# Minibinder substitutions against HpnM

The target was the hopanoid biosynthesis protein HpnM from unclassified Betaproteobacteria.

Target sequence (possibly one domain of the protein): MRRWALLGCAALLCAPALPARAQSEAADAAVTRIRAFYDALLSVMKQGDKLGIRGRYDKLAPTVRSTFDLAAMTRIAVGPEWNSIPPEQQAALIENFSQMTIATYANRFDSYSGERFEVDATAEPRNNGRIVHTKLFPSTGEPVTLNYLMRSSGDAWNVVDVYLTGTISELATRRSEFAAILKSGGPNALIESLRQQTEKSMRSSAAGPQRGTR

Starting minibinder: DDDDKKIKVYVIDMDDDDNGFDFLNFKLFRFIASIVRKLEKIDDDDEDANIVYVVVNRYRDKDDDGKTSYRIYRLMKENGEIKSDVGFYIE

Predicted structure:
């Protein structure tokens, strides 16, 4: 039969090219998402002592949950064992990973001393995603590079990984930790470990006035 | 014979105030960033180390038999690019 006619009709399956303007707006949207996240973070830092750890947590929670794809990050960090974990424990892992993430930001970004963030205007393309390049400039010392792997879902861009110092994947770091805990005590041990990390983060800033006597 | 890679190992002990398993431990990551900057400057003929291990010890609860957990970062320059691996271990 004439299979060469099928080759000549390959143009019938031409994927429409994305318009250049739509591609540029997608890059801007990922960068815009990170700039908005950093604006929220700075706002909480500037009110840090007034809010306290719980106030910072409560203010950051909606921003962290909307900016980060915490469900996807949890699944990736758990790794291949995810599919064998019952749905109730999967939900508990996502929720406890989410709470631990928010508590970490609330604990680490507890005050403002003149820190600033720089966000590159052009995200770097990757397979089905983009990397937003950023630097945190502390009041003293060298800047910290924080690069965000972003993925789109519909019109939204969400963080699915953070590259610390430009090279170290946070999910890879968590994957190695989670694998060890899962091996030693299963999903319940991991859920408890995340809960305990949250509790530790929520308590560490409450050491009292001795923090100010440096 | 310089076929063997030159290796440097740093060991860092974490205490309760420096809970180092948070992904935003800026003291630790500034130290690691300084290592990455040094590795970026190494050329093929340099005698400086081209593989760096950073072992971060975390003392676990004493009631848990005093077991130590630790994270090992391996940082290296390979084919002009900085590569990293991370492992986590419970003693």
């Amino acid at each position: 039969m004439r299979r060469w006619a099928l080759l000549g009709c390959a143009a019938l399956l031409c994927a429409p090219a994305l318009p250049a303007r739509a591609q540029s707006e997608a890059a801007d949207a990922a960068v815009t998402r990170i700039r908005a996240f950093y604006d929220a973070l700075l706002s909480v830092m500037k009110q840090g002592d007034k809010l306290g750890i719980r106030g910072r947590y409560d203010k950051l929670a909606p921003t962290v949950r909307s900016t980060f794809d915490l469900a996807a990050m949890t699944r990736i960090a758990v790794g291949p064992e995810w599919n064998s974990i019952p749905p109730e424990q999967q939900a508990a892992l996502i929720e406890n990973f989410s709470q631990m993430t928010i508590a970490t930001y609330a604990n680490r970004f507890d005050s403002y001393s003149g820190e600033r963030f720089e966000v590159d205007a052009t995200a770097e393309p990757r397979n089905n995603g983009r990397i937003v390049h950023t630097k945190l400039f502390p009041s003293t010392g060298e800047p910290v590079t924080l690069n965000y792997l972003m993925r789109s879902s519909g019109d939204a861009w969400n963080v699915v990984d953070v590259y610390l110092t430009g090279t170290i994947s946070e999910l890879a770091t968590r994957r190695s930790e989670f694998a060890a805990i899962l091996k030693s005590g299963g999903p319940n041990a991991l859920i408890e470990s995340l809960r305990q990390q949250t509790e530790k983060s929520m308590r560490s800033s409450a050491a009292g006035p001795q923090r100010g006597t440096r | 014979d310089d076929d063997d890679k030159k290796i440097k190992v740093y060991v860092i002990d974490m205490d309760d105030d420096d809970n180092g398993f948070d992904f935003l431990n800026f003291k630790l990551f500034r130290f690691i960033a300084s290592i990455v900057r040094k590795l970026e400057k190494i050329d093929d003929d340099d005698e400086d180390a081209n593989i760096v291990y950073v072992v971060v010890n975390r003392y676990r609860d004493k009631d848990d038999d005093g077991k130590t957990s630790y994270r090992i970062y391996r940082l290296m320059k390979e084919n002009g690019e900085i590569k990293s691996d991370v492992g986590f271990y419970i003693e």

All structures and binding effects here were computed, and only experiments could confirm them.

## Strand 4 and helix 1

V86S, in strand 4 of the binder, left computed binding about level with the starting design, which served as the first reference. The valine had packed against target T173, and the serine formed a hydrogen bond to the same residue. Threonine offers both a methyl group and a hydroxyl, which may be why either partner served. V86 was retained.

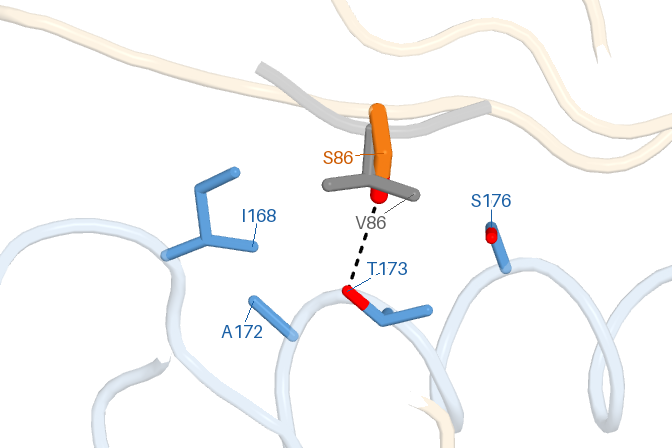
V86S beside target I168, A172, T173 and S176, with the old side chain in gray, the new one in orange and the target's residues in blue. Each close-up shows one of several predicted models, with close polar atoms joined by dashes; some don't hold up in repeat predictions, and the text doesn't count them.

R30V, in helix 1, was predicted to bind about as tightly as the reference. The long arginine had lain against target P138 and V144, whereas valine only grazed V144. Elsewhere, binder L75 reached target I168 and binder I82 made a backbone hydrogen bond to target T167, possibly offsetting the loss. The substitution was not carried forward.

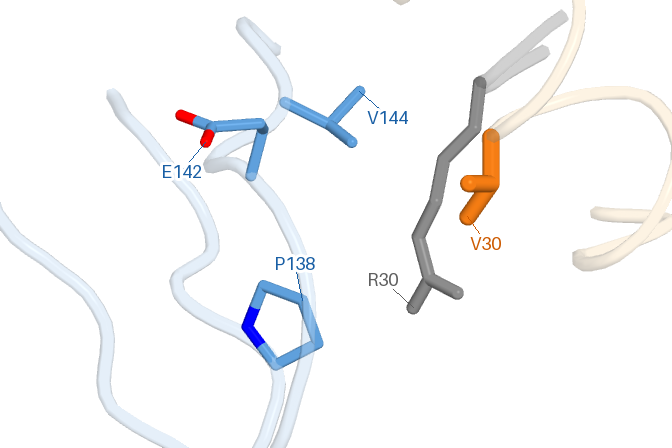
R30V with target P138, E142 and V144.

## The loop before helix 1

The F23M mutant was, by the model, about as likely to bind as the reference. The phenylalanine had rested on target T104, Y105 and E170. Flexible methionine kept E170 but exchanged the other two for target V162 and L164, apparently an even trade of packing surfaces. The reference stayed the same.

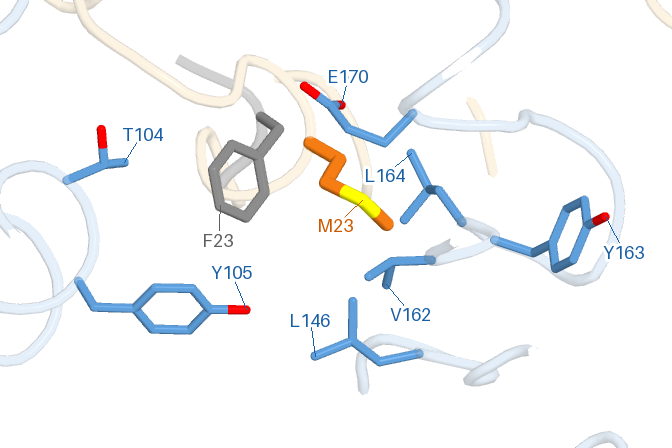
F23M among target T104, Y105, L146, V162, Y163, L164 and E170.

With F23L, computed binding again held steady. Leucine also gave up target T104 and Y105, settling against L164 and E170. Together, the two mutants suggested that the binder did not depend on an aromatic ring here, and neither was adopted.

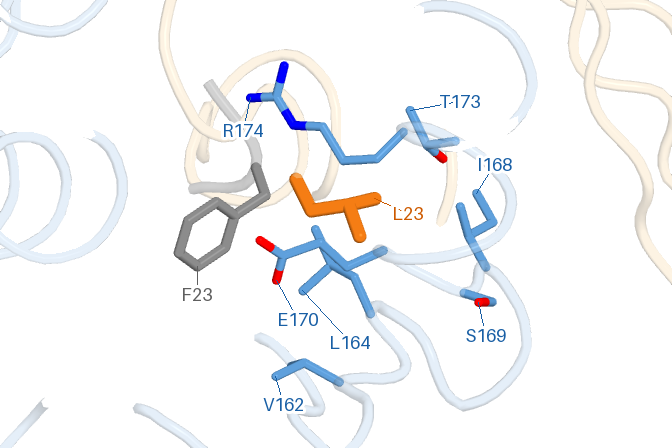
F23L among target V162, L164, I168, S169, E170, T173 and R174.

## The end of strand 4 and the face of helix 1

F88Q, in strand 4, made no real difference to predicted binding. The ring had covered S176, E177 and A180 on a target helix. The glutamine lost A180, stayed against the two polar residues and added a backbone hydrogen bond to S176, while binder Y59 gained a hydrogen bond to target K200. The polar gains may have balanced the lost packing, and the reference was unchanged.

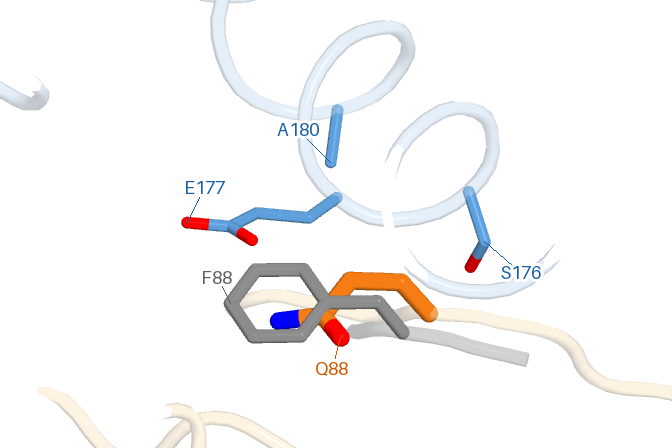
F88Q with target S176, E177 and A180.

The helix 1 mutant R37Y was predicted to bind much like the reference. Arginine had lain against target E142, though without a salt bridge, and tyrosine found no lasting partner on the target. That contact therefore seemed to contribute little. R37 stayed.

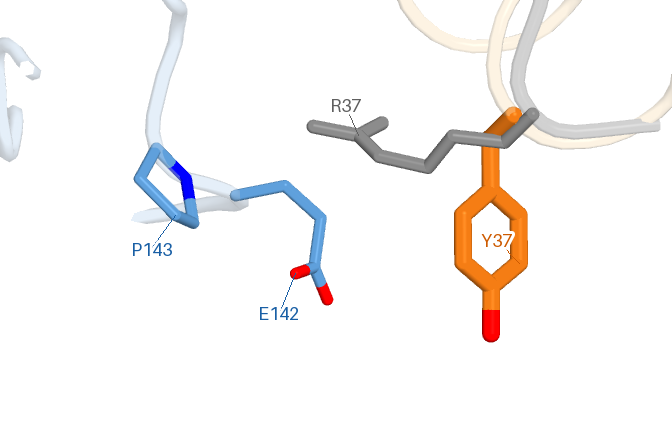
R37Y with target E142 and P143.

F29L, also in helix 1, was predicted to bind more tightly. Leucine preserved the ring's contacts with target L164 and T165 and also reached V144. Packing spread elsewhere too, as binder F23 met target L164, binder L75 met target I168 and binder I82 met target T167. The smaller, branched side chain plausibly fitted these largely aliphatic target strands better and let its neighbors settle. This mutant became the reference.

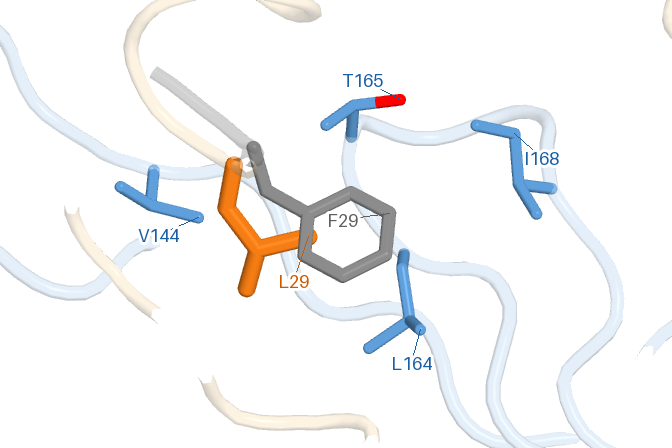
F29L with target V144, L164, T165 and I168.

Adding F88Y in strand 4 left computed binding where it was. Tyrosine covered target S176, E177 and A180 just as phenylalanine had, and its hydroxyl made no hydrogen bond to the target. The substitution was set aside.

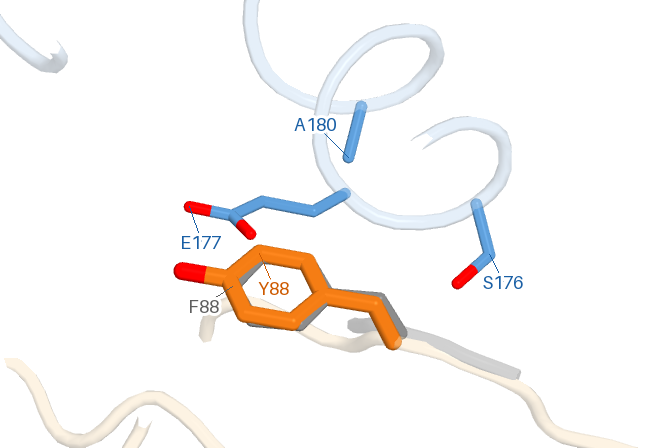
F88Y with target S176, E177 and A180.

I90V, near the binder's C terminus, was about as likely to bind as the reference, by the model. Isoleucine had touched target A180, while valine, one carbon shorter, held no consistent contact. This edge of the interface appeared to bear little load, and I90 remained.

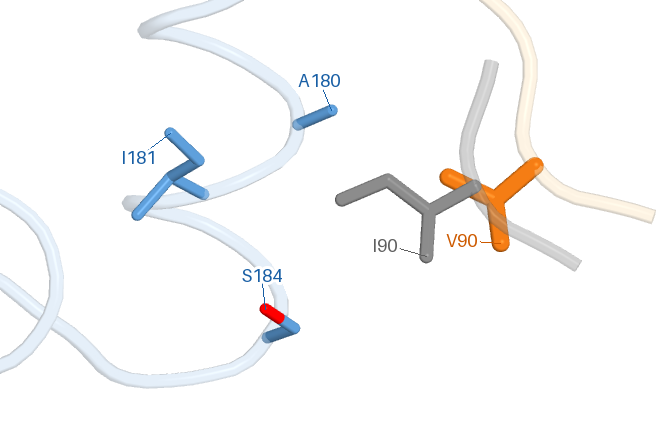
I90V with target A180, I181 and S184.

Computed binding went down with V36H, in helix 1. Valine had only brushed target T165 and T167. The larger histidine pressed against T167, and binder S84 lost a hydrogen bond to that residue. The imidazole probably intruded on a polar contact worth more than the packing it added, so V36 was kept.

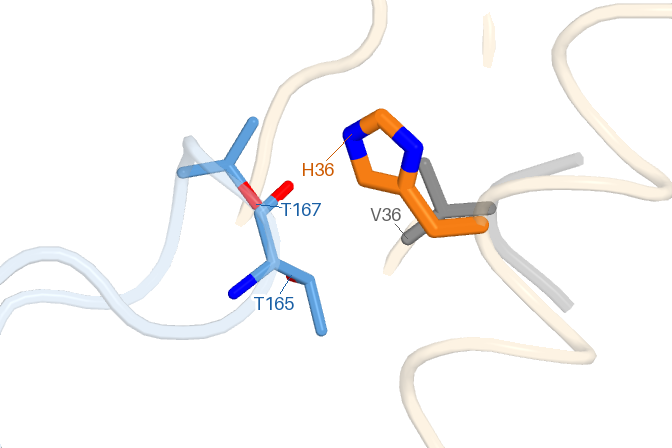
V36H with target T165 and T167.

F26E, early in helix 1, was predicted to bind far more weakly. In the reference, the phenylalanine sat against target F109, L136, G208 and P209. Glutamate lost all of these and merely skimmed target P138. The binder shifted on the target, its D22 losing a salt bridge to target R108 and its L29 leaving target T165. A carboxylate is costly to bury among nonpolar groups, so the substitution likely removed a hydrophobic anchor that had also positioned nearby residues. F26 was retained.

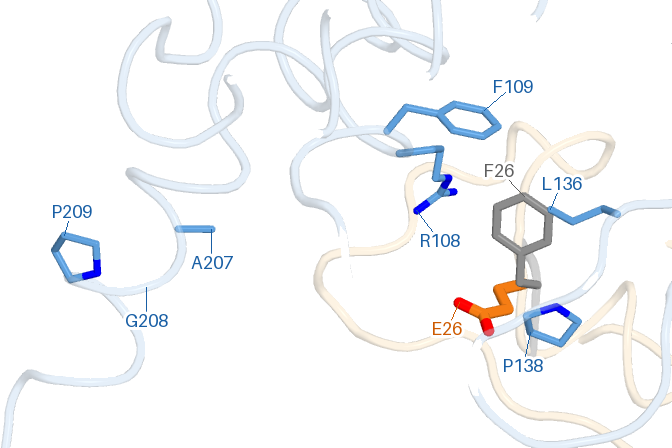
F26E among target R108, F109, L136, P138, A207, G208 and P209.

F88T, in strand 4, made the design more likely to bind, by the model. Threonine gave up the ring's contact with target A180, still packed against S176 and E177, and formed a hydrogen bond to S176. Binder I90 reached target I181 and binder Y59 bonded to target K200, although binder L75 left target I168.

A short hydroxyl side chain may have suited this polar patch, and β-branched residues favor strands. Polarity alone seemed an incomplete explanation, since glutamine had made similar contacts without a gain, albeit before F29L was present. F29L/F88T became the reference.

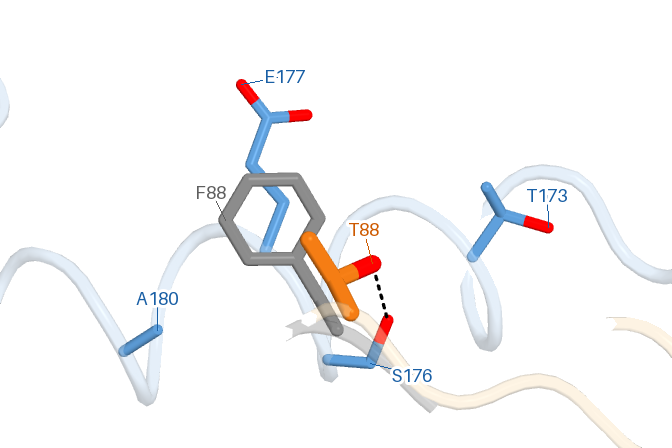
F88T with target T173, S176, E177 and A180.

## The loop and the start of helix 1

Computed binding went up with F23P, in the loop before helix 1. Phenylalanine had contacted target T104, Y105, L164 and E170, whereas proline lay against T173 and R174 on a target helix. The surrounding contacts rearranged. Binder F21 met target K200 and S201, and binder L24 moved onto target L164, giving up T104, Y105 and a backbone hydrogen bond to R108.

Methionine and leucine had been neutral here in the starting design, so the gain may have come from proline restricting the backbone to a useful loop shape. F23P/F29L/F88T became the reference.

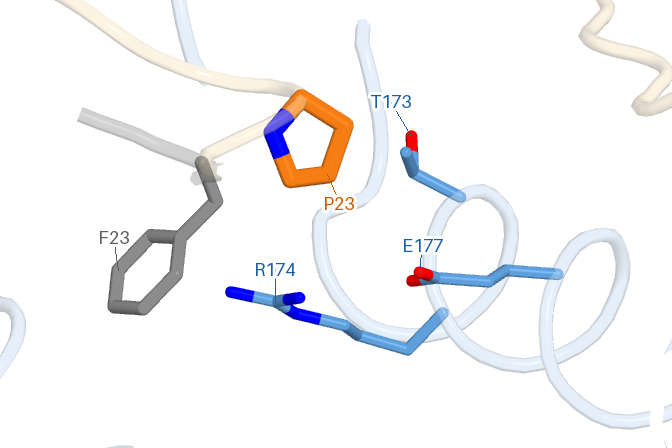
F23P with target T173, R174 and E177, the old binder overlaid on the new pose.

R30Y, in helix 1, was predicted to bind about as tightly as this reference. Arginine now lay against target P209 and T213, with a hydrogen bond to the P209 backbone. Tyrosine kept these and added target P138, V144, R211 and G212. Meanwhile, binder N19 swapped hydrogen bond partners and binder F21 left target K200. The contacts did not clearly explain why the broader packing brought no gain. R30 stayed.

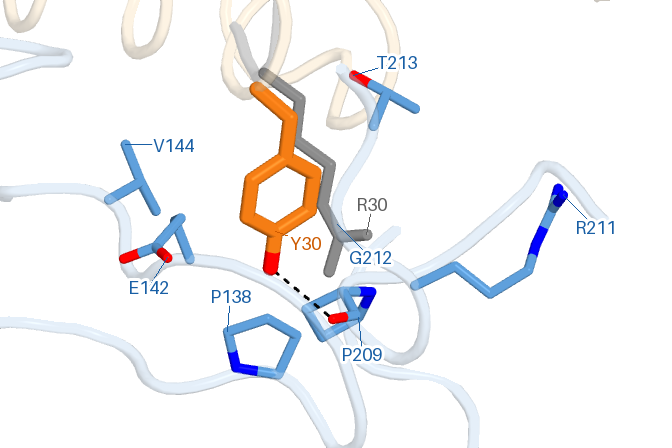
R30Y among target P138, E142, V144, P209, R211, G212 and T213.

## Along strand 4

The I82S mutant was less likely to bind, by the model. Isoleucine had packed against target T167, which the small serine scarcely reached. The binder's loop contacts also changed, with its D16 and F21 losing their packing on target K200. The loss of nonpolar bulk beside T167, and of a good strand-forming residue, may have accounted for the decline. I82 was kept.

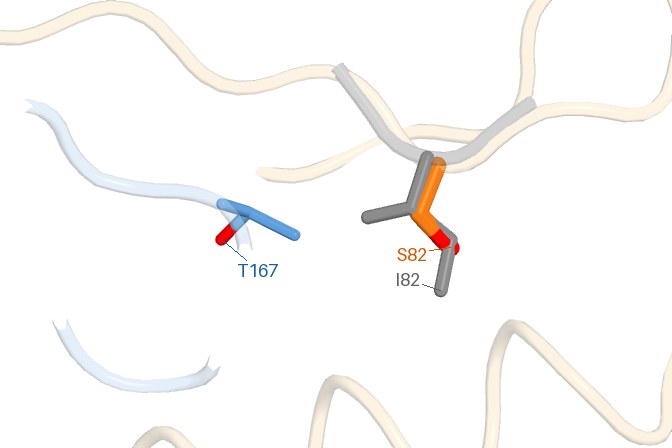
I82S with target T167.

G87D left computed binding essentially unchanged. Glycine and aspartate each made only glancing contact with target S176, so the added charge probably sat outside the packed interface. Some binder loop contacts were reshuffled with no evident net effect, and the substitution was not adopted.

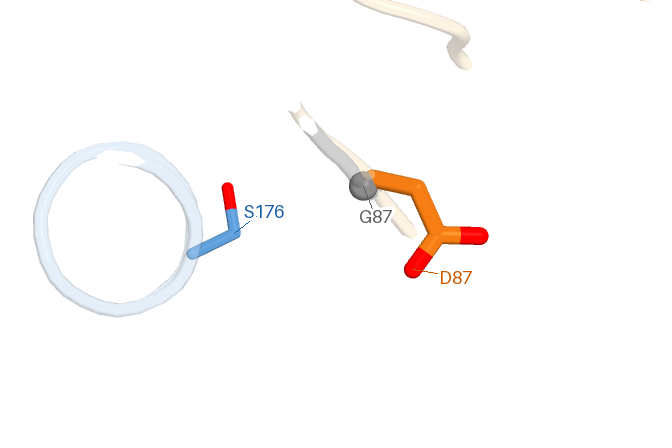
G87D with target S176.

## The whole interface

The best design overall was F23P/F29L/F88T. It was predicted to bind far more tightly than the starting design, and its interface was modelled with confidence.

Final sequence: DDDDKKIKVYVIDMDDDDNGFDPLNFKLLRFIASIVRKLEKIDDDDEDANIVYVVVNRYRDKDDDGKTSYRIYRLMKENGEIKSDVGTYIE

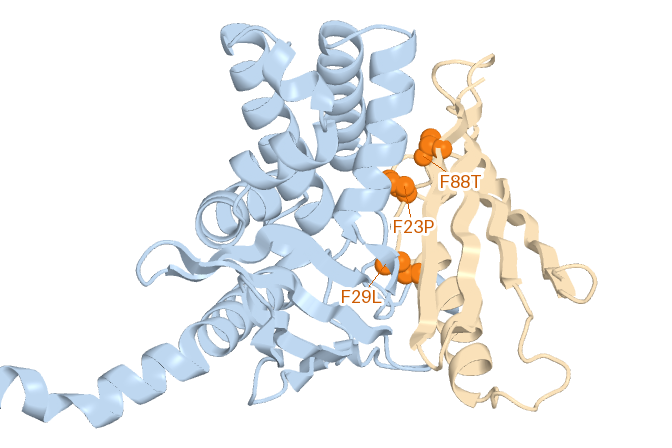
The final complex, with the target in pale blue, the binder in pale orange and the side chains changed by F23P/F29L/F88T as orange spheres.

The predictions favored a binder with a nonpolar face on helix 1: phenylalanine at 26 against target F109 and L136, and leucine at 29 against target L164 and T165. In the preceding loop they favored proline at 23, beside target T173 and R174. The neighboring binder D22 formed salt bridges to target R108 and R174, though it was never varied.

Along strand 4, the predictions favored nonpolar bulk at 82, an undisturbed hydrogen bond from S84 to target T167, and a small, hydrogen-bonding threonine at 88 facing target S176. Binder positions 30, 37, 86, 87 and 90 tolerated the substitutions tried without benefiting from them. The changes to avoid, by the model, were a bulky residue such as histidine at 36, a small polar one at 82 and, above all, a negative charge in place of the ring at 26.